# Side-chain requirements for a minibinder against SsrA-binding protein

This site on bacterial SsrA-binding protein mixes nonpolar side chains, open backbone groups and positive charges. A binder has to cover the greasy surface while giving partners to the polar groups that it takes away from water.

Target sequence: MSGIKIVAENRKARHDYEIIETFEAGLALTGSEVKSLRAGSCQLKDAYVAFKGNEAYLQKAHISEYKASSYNNHHPERLRKLLLHKHELEKIHGATREKGYSCVPLKVYFKKGWAKVQIALVRGKKRQDKRQTIKKKEAQREMQRQLKKSRR

Starting minibinder, 66 residues: MRFKSKEEAVEAARKRGVETVARYLRENLTEKQVRKMTKEQLKEMVEYEKRYGSKEVLNSFAPEEE

In silico complex, binder last:
């Protein structure tokens, strides 16, 4: 408890999504980003996890410029590499390739001196009827393909 | 277990074969900050550096100055 200092939470994500599984990741940061996080500057509401090659990145997380460091500052929505174990990367990457699944950040915090982000595999609550309709159409299309093949 | 000195932590990083971590500890952290580091945190820093190879990885370790 005393070793964790929460910087930001993504309340929109917790409201909008069903959480499937969570992971703790490190963040690759510039020095000015670290200072801004220490000052409490971080917004996660539009942030998400995307893959480029075999690496995961945190996109659209907003960390404001650190006012005392205008020369060596960072772009607020700079692409930031997530630090995850190989098996975690593979699991998340595989899951996000499935239709209807996403990976989003839930909170950013400091844990015993390390900047960390809790990320989550999620699926949407608000689009439940839409997903059910798509899955029904896909199953029906697959059944029609199989029937066509078996006629021959 | 914490390190008794910054030099001890630097040498521990070199013993693991990662000069990049040793240099980061020497150049970017104060004696006080390094002494707050545990040996397990050094291992994690070395593991991440070996896996990712980026100086920005090392910035993710940012203990409070006091």
């Amino acid at each position: 408890m005393s070793g964790i200092k929460i910087v930001a939470e993504n309340r929109k994500a917790r409201h909008d999504y069903e959480i499937i599984e969570t992971f703790e990741a490190g963040l690759a940061l510039t020095g000015s980003e670290v200072k801004s996080l220490r000052a409490g500057s971080c917004q996660l509401k539009d942030a998400y996890v995307a893959f480029k090659g075999n690496e995961a990145y945190l996109q659209k997380a907003h960390i404001s410029e650190y006012k005392a460091s205008s020369y060596n500052n960072h772009h607020p929505e700079r692409l930031r590499k997530l630090l995850l174990h190989k098996h975690e990367l593979e699991k998340i990457h595989g899951a996000t390739r499935e239709k209807g699944y996403s990976c989003v950040p839930l909170k950013v915090y400091f844990k015993k001196g390390w900047a960390k982000v809790q990320i989550a595999l999620v699926r949407g609550k608000k689009r439940q009827d839409k997903r059910q309709t798509i899955k029904k159409k896909e199953a029906q299309r697959e059944m029609q393909r199989q029937l066509k093949k078996s006629r021959r | 277990m914490r390190f008794k000195s910054k030099e001890e932590a630097v040498e521990a990083a070199r013993k693991r074969g990662v000069e990049t971590v040793a240099r980061y500890l020497r150049e970017n952290l104060t004696e006080k900050q390094v002494r707050k580091m545990t040996k397990e945190q050094l291992k994690e820093m070395v593991e991440y550096e070996k896996r990712y190879g980026s100086k920005e990885v090392l910035n993710s370790f940012a203990p409070e100055e006091e």

All structures and outcomes here are computational predictions, and none has been tested experimentally. Each variant is compared with the parent sequence, meaning the best design so far. Target residues are labelled as such, and all others belong to the binder.

## Helices 4 and 5 and the adjoining loop

The first variant combines V57W and F61S and is expected to be a weaker binder. V57 in helix 5 rests against target L83, while F61 in the following loop covers target G113 and W114. Tryptophan may crowd one spot and serine leave the other bare, but the variant has no reliable pose to show this.

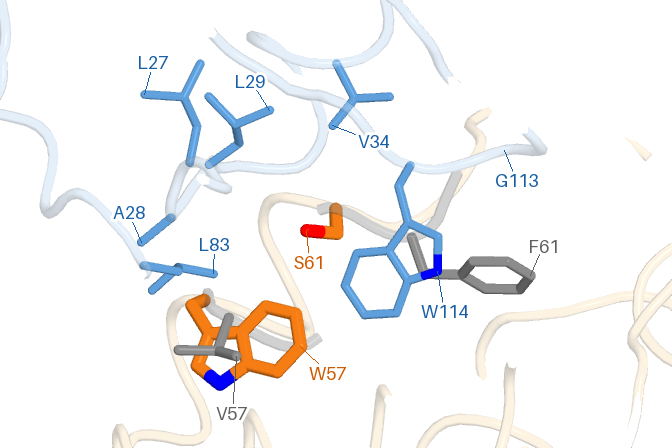
V57W and F61S are laid onto the parent's pose near target L83, G113 and W114, with old side chains gray, new ones orange and target residues blue. Dashes in these pictures mark polar contacts in a single prediction; the text goes by what most predictions agree on, which may be fewer bonds.

Y52D is predicted to weaken binding. The tyrosine in helix 4 lies against target K81 and L83 and hydrogen-bonds to the backbone of target L84. Aspartate is probably too short and polar to replace it, and the binder's placement becomes uncertain.

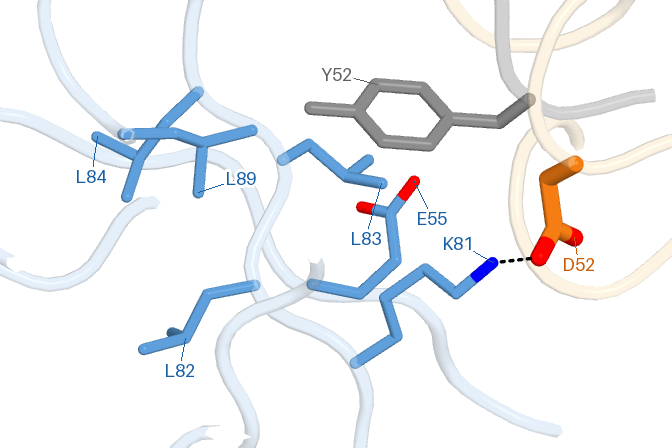
Y52D is shown beside target K81, L83 and L84.

Together, S60F and P63D are expected to hurt. S60 touches target W114 and makes a backbone hydrogen bond with target A115, whereas P63 only grazes target R38 and G113. No dependable pose emerges, perhaps because a bulky ring obstructs the backbone pairing or because the loop loosens without proline.

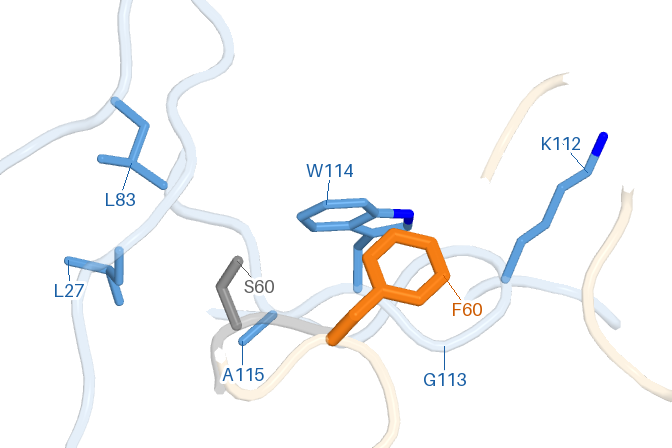
S60F is overlaid on the parent's pose near target L27, W114 and A115.

With M45L and A62N, the design is predicted to bind much more tightly, and it becomes the parent sequence. L45 meets target W114 as methionine does. N62 keeps alanine's contact with target V34 and its backbone hydrogen bonds to target R38 and G113, while S60 loses touch with target W114. These contacts do not explain the gain, and neither swap can be credited alone.

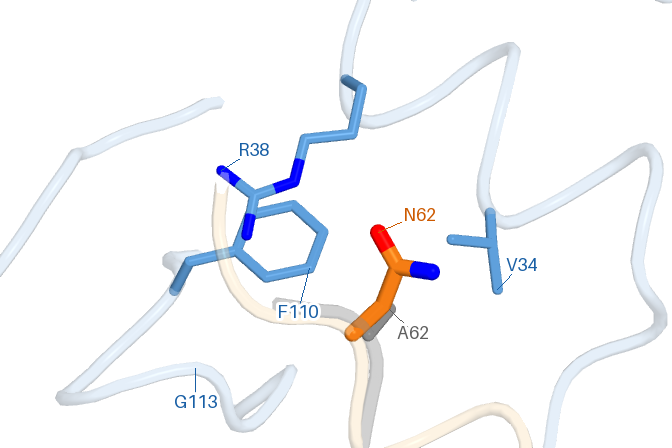
A62N appears with target V34, R38, F110 and G113.

## The tyrosines of helix 4

Y48M is predicted to be very harmful. Y48 spans target L83 and W114, whereas methionine reaches target L83 and H85 and gives up the tryptophan. A broad aromatic ring seems to cover this patch better than a flexible chain.

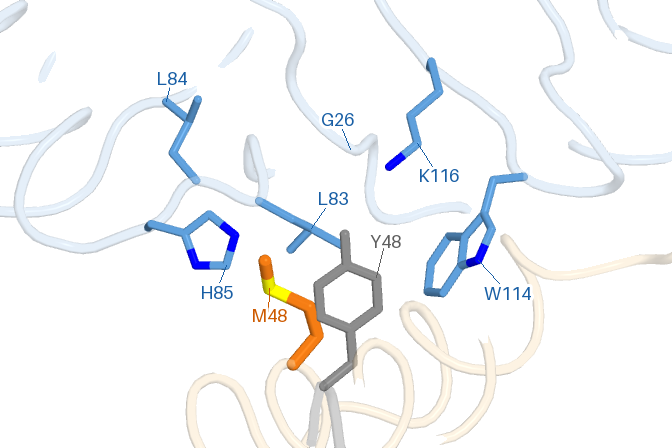
Y48M is drawn with target L83, H85 and W114.

A variant carrying L45R and Y52N is expected to be a far weaker binder. It puts a charge where leucine meets target W114 and removes the ring beside target K81 and L83. Either swap could spoil the nonpolar packing, though the new contacts cannot be assigned.

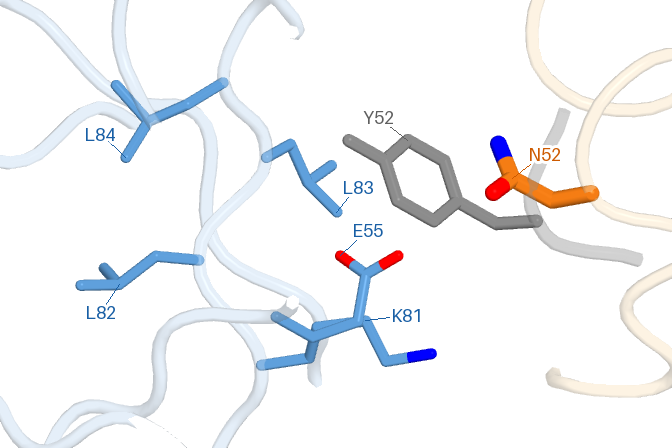
Y52N is superimposed on the parent's pose by target K81, L83 and L84.

Pairing Y52S with F61Q is predicted to weaken binding greatly. Polar side chains replace the rings that cover target L83 and W114, and no trustworthy pose remains. Loss of buried nonpolar surface is a likely cause.

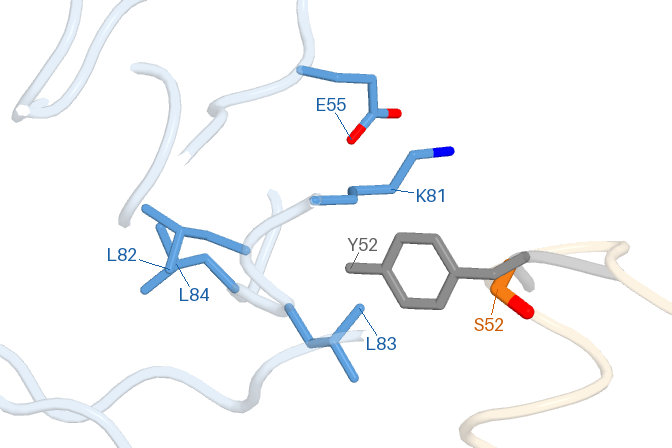
Y52S is set onto the parent's pose near target K81, L83 and L84.

## The loop and the central patch

P63Y is expected to hurt considerably. Where proline makes little contact, tyrosine lies against target K112 and G113 and hydrogen-bonds to that lysine's backbone. Helix 4 also gains contacts, including a salt bridge from E44 to target K116. However, E44 loses its hydrogen bond to target W114, and both F61's contact and N62's backbone bond with target G113 disappear. The original seating of the loop may be worth more than the additions.

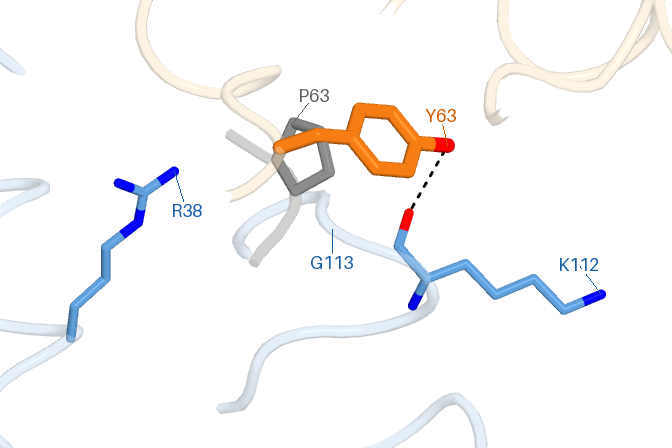
P63Y is shown with target R38, K112 and G113.

The E56Q and S60L variant is predicted to bind far more weakly. In the parent sequence, E56 forms a salt bridge with target R78, and S60 pairs its backbone with target A115. Glutamine lacks the charge and leucine may not fit, but without a reliable pose these remain inferences.

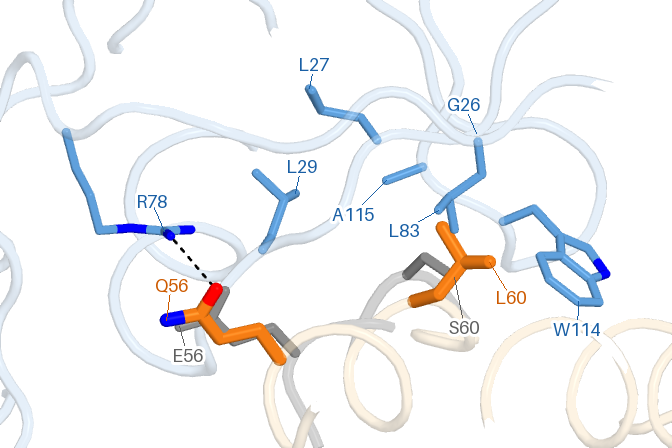
E56Q and S60L appear among target L29, R78, W114 and A115.

Y48E is predicted to be severely harmful. A carboxylate replaces the ring that spans target L83 and W114, and the binder has no clear placement. As with methionine, the result suggests that this position needs aromatic surface.

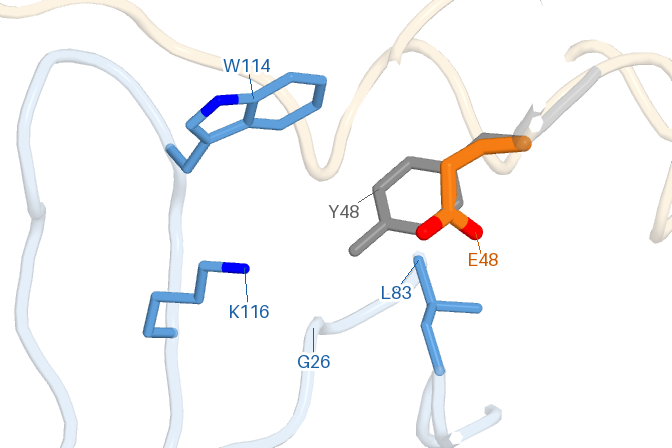
Y48E is laid onto the parent's pose beside target L83, W114 and K116.

Reversing a charge with E56R is expected to hurt. Arginine keeps the contacts with target A28 and L29, including the backbone hydrogen bond, and also reaches target T30. It now sits against target R78 with a like charge, so repulsion in place of a salt bridge probably accounts for the loss.

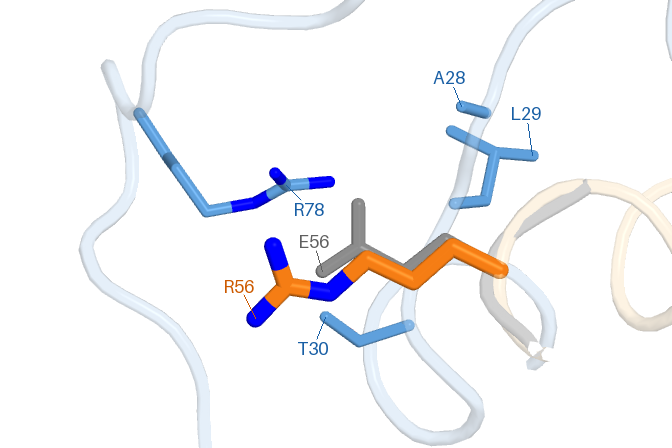
E56R is drawn with target A28, L29, T30 and R78.

Y52L with F61L is expected to give a much weaker binder. Leucines replace the rings on target L83 and W114, and the pose becomes uncertain. Hydrophobic character alone appears insufficient at one or both positions.

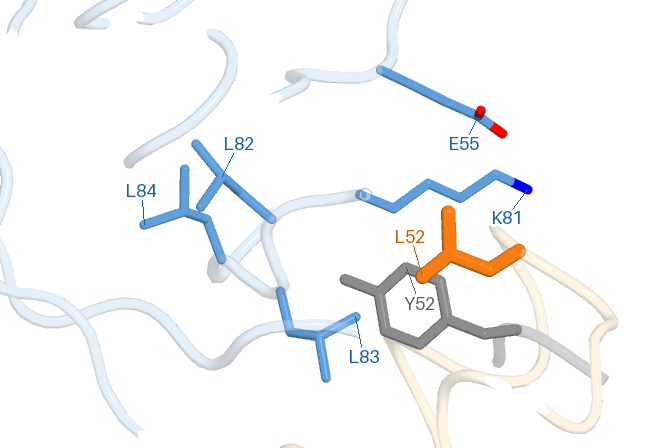
Y52L is shown near target K81, L83 and L84.

## The polar rim

Q41N and E64D together are predicted to strengthen binding, and both enter the parent sequence. Each shortens a side chain by a methylene group. N41 loses glutamine's hydrogen bond to the backbone of target K112, while D64 keeps the salt bridge to target R38 but not the one to target K5. R51 also loses its bond to the backbone of target L84. These losses offer no explanation for the improvement.

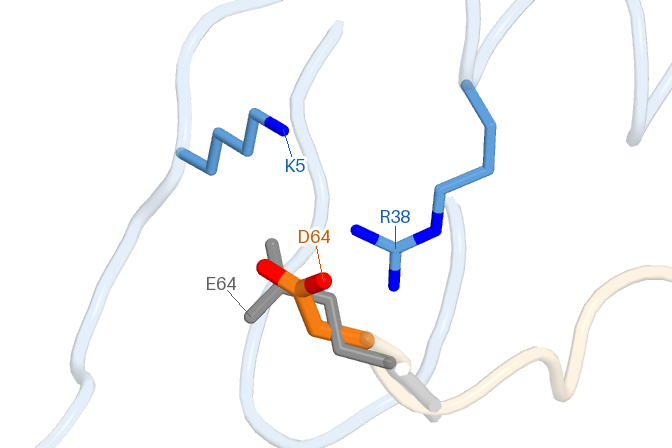
E64D appears beside target K5 and R38.

N59R is predicted to weaken binding sharply. Asparagine touches target T30 and hydrogen-bonds to the backbone of target L29. Arginine touches both residues but lacks that bond, and a bond gained between Y52 and the backbone of target L84 apparently does not compensate.

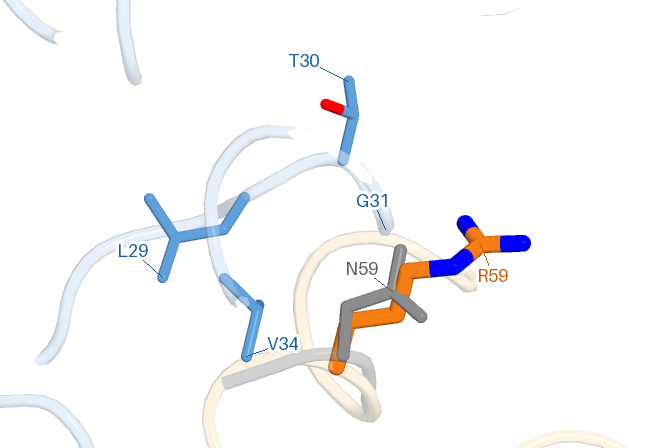
N59R is drawn with target L29, T30, G31 and V34.

Restoring two starting residues with N41Q and N62A is expected to hurt badly. Q41 regains its bond to target K112, and R51 and Y52 gain bonds to the backbone of target L84. Alanine keeps the backbone bonds at position 62 but loses the contact with target V34 and the side-chain hydrogen bond that N62 makes to target R38 in this parent sequence. Taken with the earlier gain involving A62N, this points toward asparagine, although no variant isolates it.

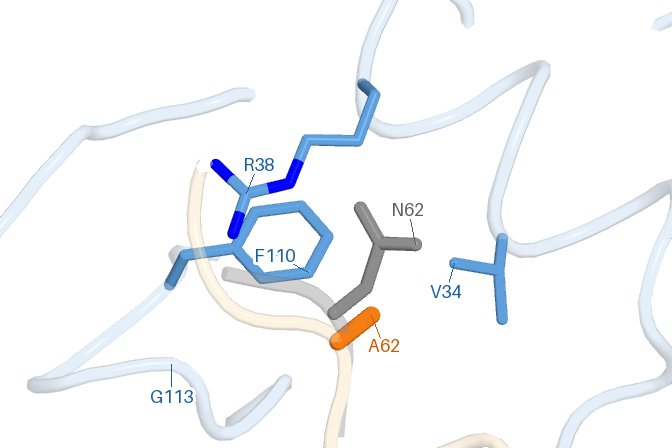
N62A is shown with target V34, R38, F110 and G113.

## The loop phenylalanine and the scaffold behind the interface

With F61M, the design is predicted to bind much more weakly. The ring covering target G113 and W114 is gone, and no dependable pose is found. This single swap suggests that the site needs phenylalanine's flat, rigid shape as well as its greasiness.

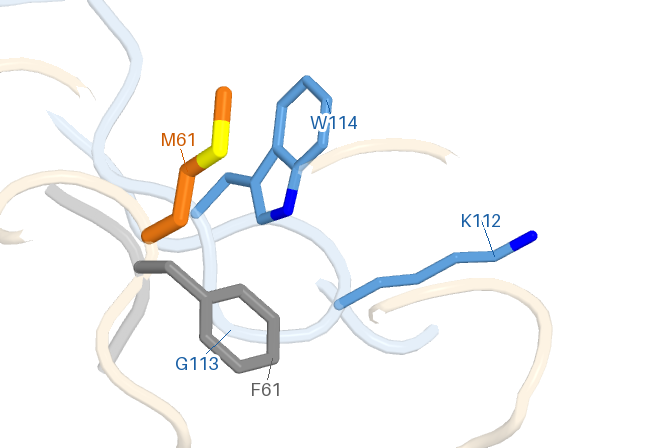
F61M appears near target K112, G113 and W114.

T20S is predicted to be helpful and is kept. Neither threonine nor serine at this helix 2 position makes a lasting contact with the target. The contacts therefore do not explain the gain, which may act through the binder's own fold.

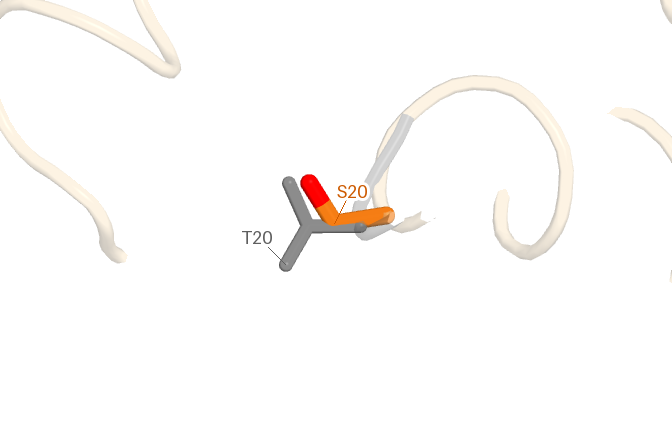
T20S is shown with no target residue close enough to draw.

## What the target asks of a binder

The best design carries T20S, Q41N, M45L, A62N and E64D. It is predicted to bind much more tightly than the start, and its interface is modelled with confidence. In this model, N41 does hydrogen-bond to the backbone of target K112, and D64 pairs with both target K5 and R38.

Final sequence: MRFKSKEEAVEAARKRGVESVARYLRENLTEKQVRKMTKENLKELVEYEKRYGSKEVLNSFNPDEE

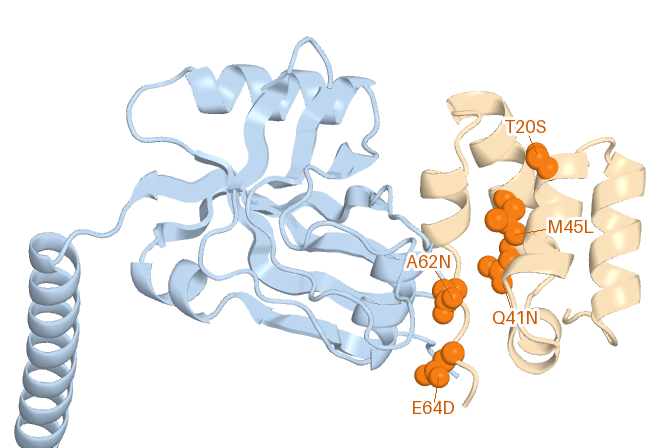
The whole final complex shows the target in pale blue and the binder in pale orange, with side chains that differ from the start as orange spheres.

The predictions favor an aromatic cover over target L83 and W114, supplied by Y48, Y52 and F61 and flanked by the aliphatic L45 and V57. Around it they favor compact polar residues: N59 bonding to the backbone of target L29, S60 to the backbones of target L27 and A115, and N62 to target R38 and G113. Acidic side chains at positions 56 and 64 complement target R78 and R38. Single swaps support Y48, Y52, E56, N59, F61 and P63, while the other interface preferences rest on paired swaps.

The predictions disfavor replacing the aromatic rings, even with nonpolar chains, and placing arginine at position 56 or 59. Tyrosine at 63 is also disfavored, and added bulk at 57 or 60 is suspect. Extra contacts are not expected to help when they come at the cost of the existing backbone hydrogen bonds or charge pairing.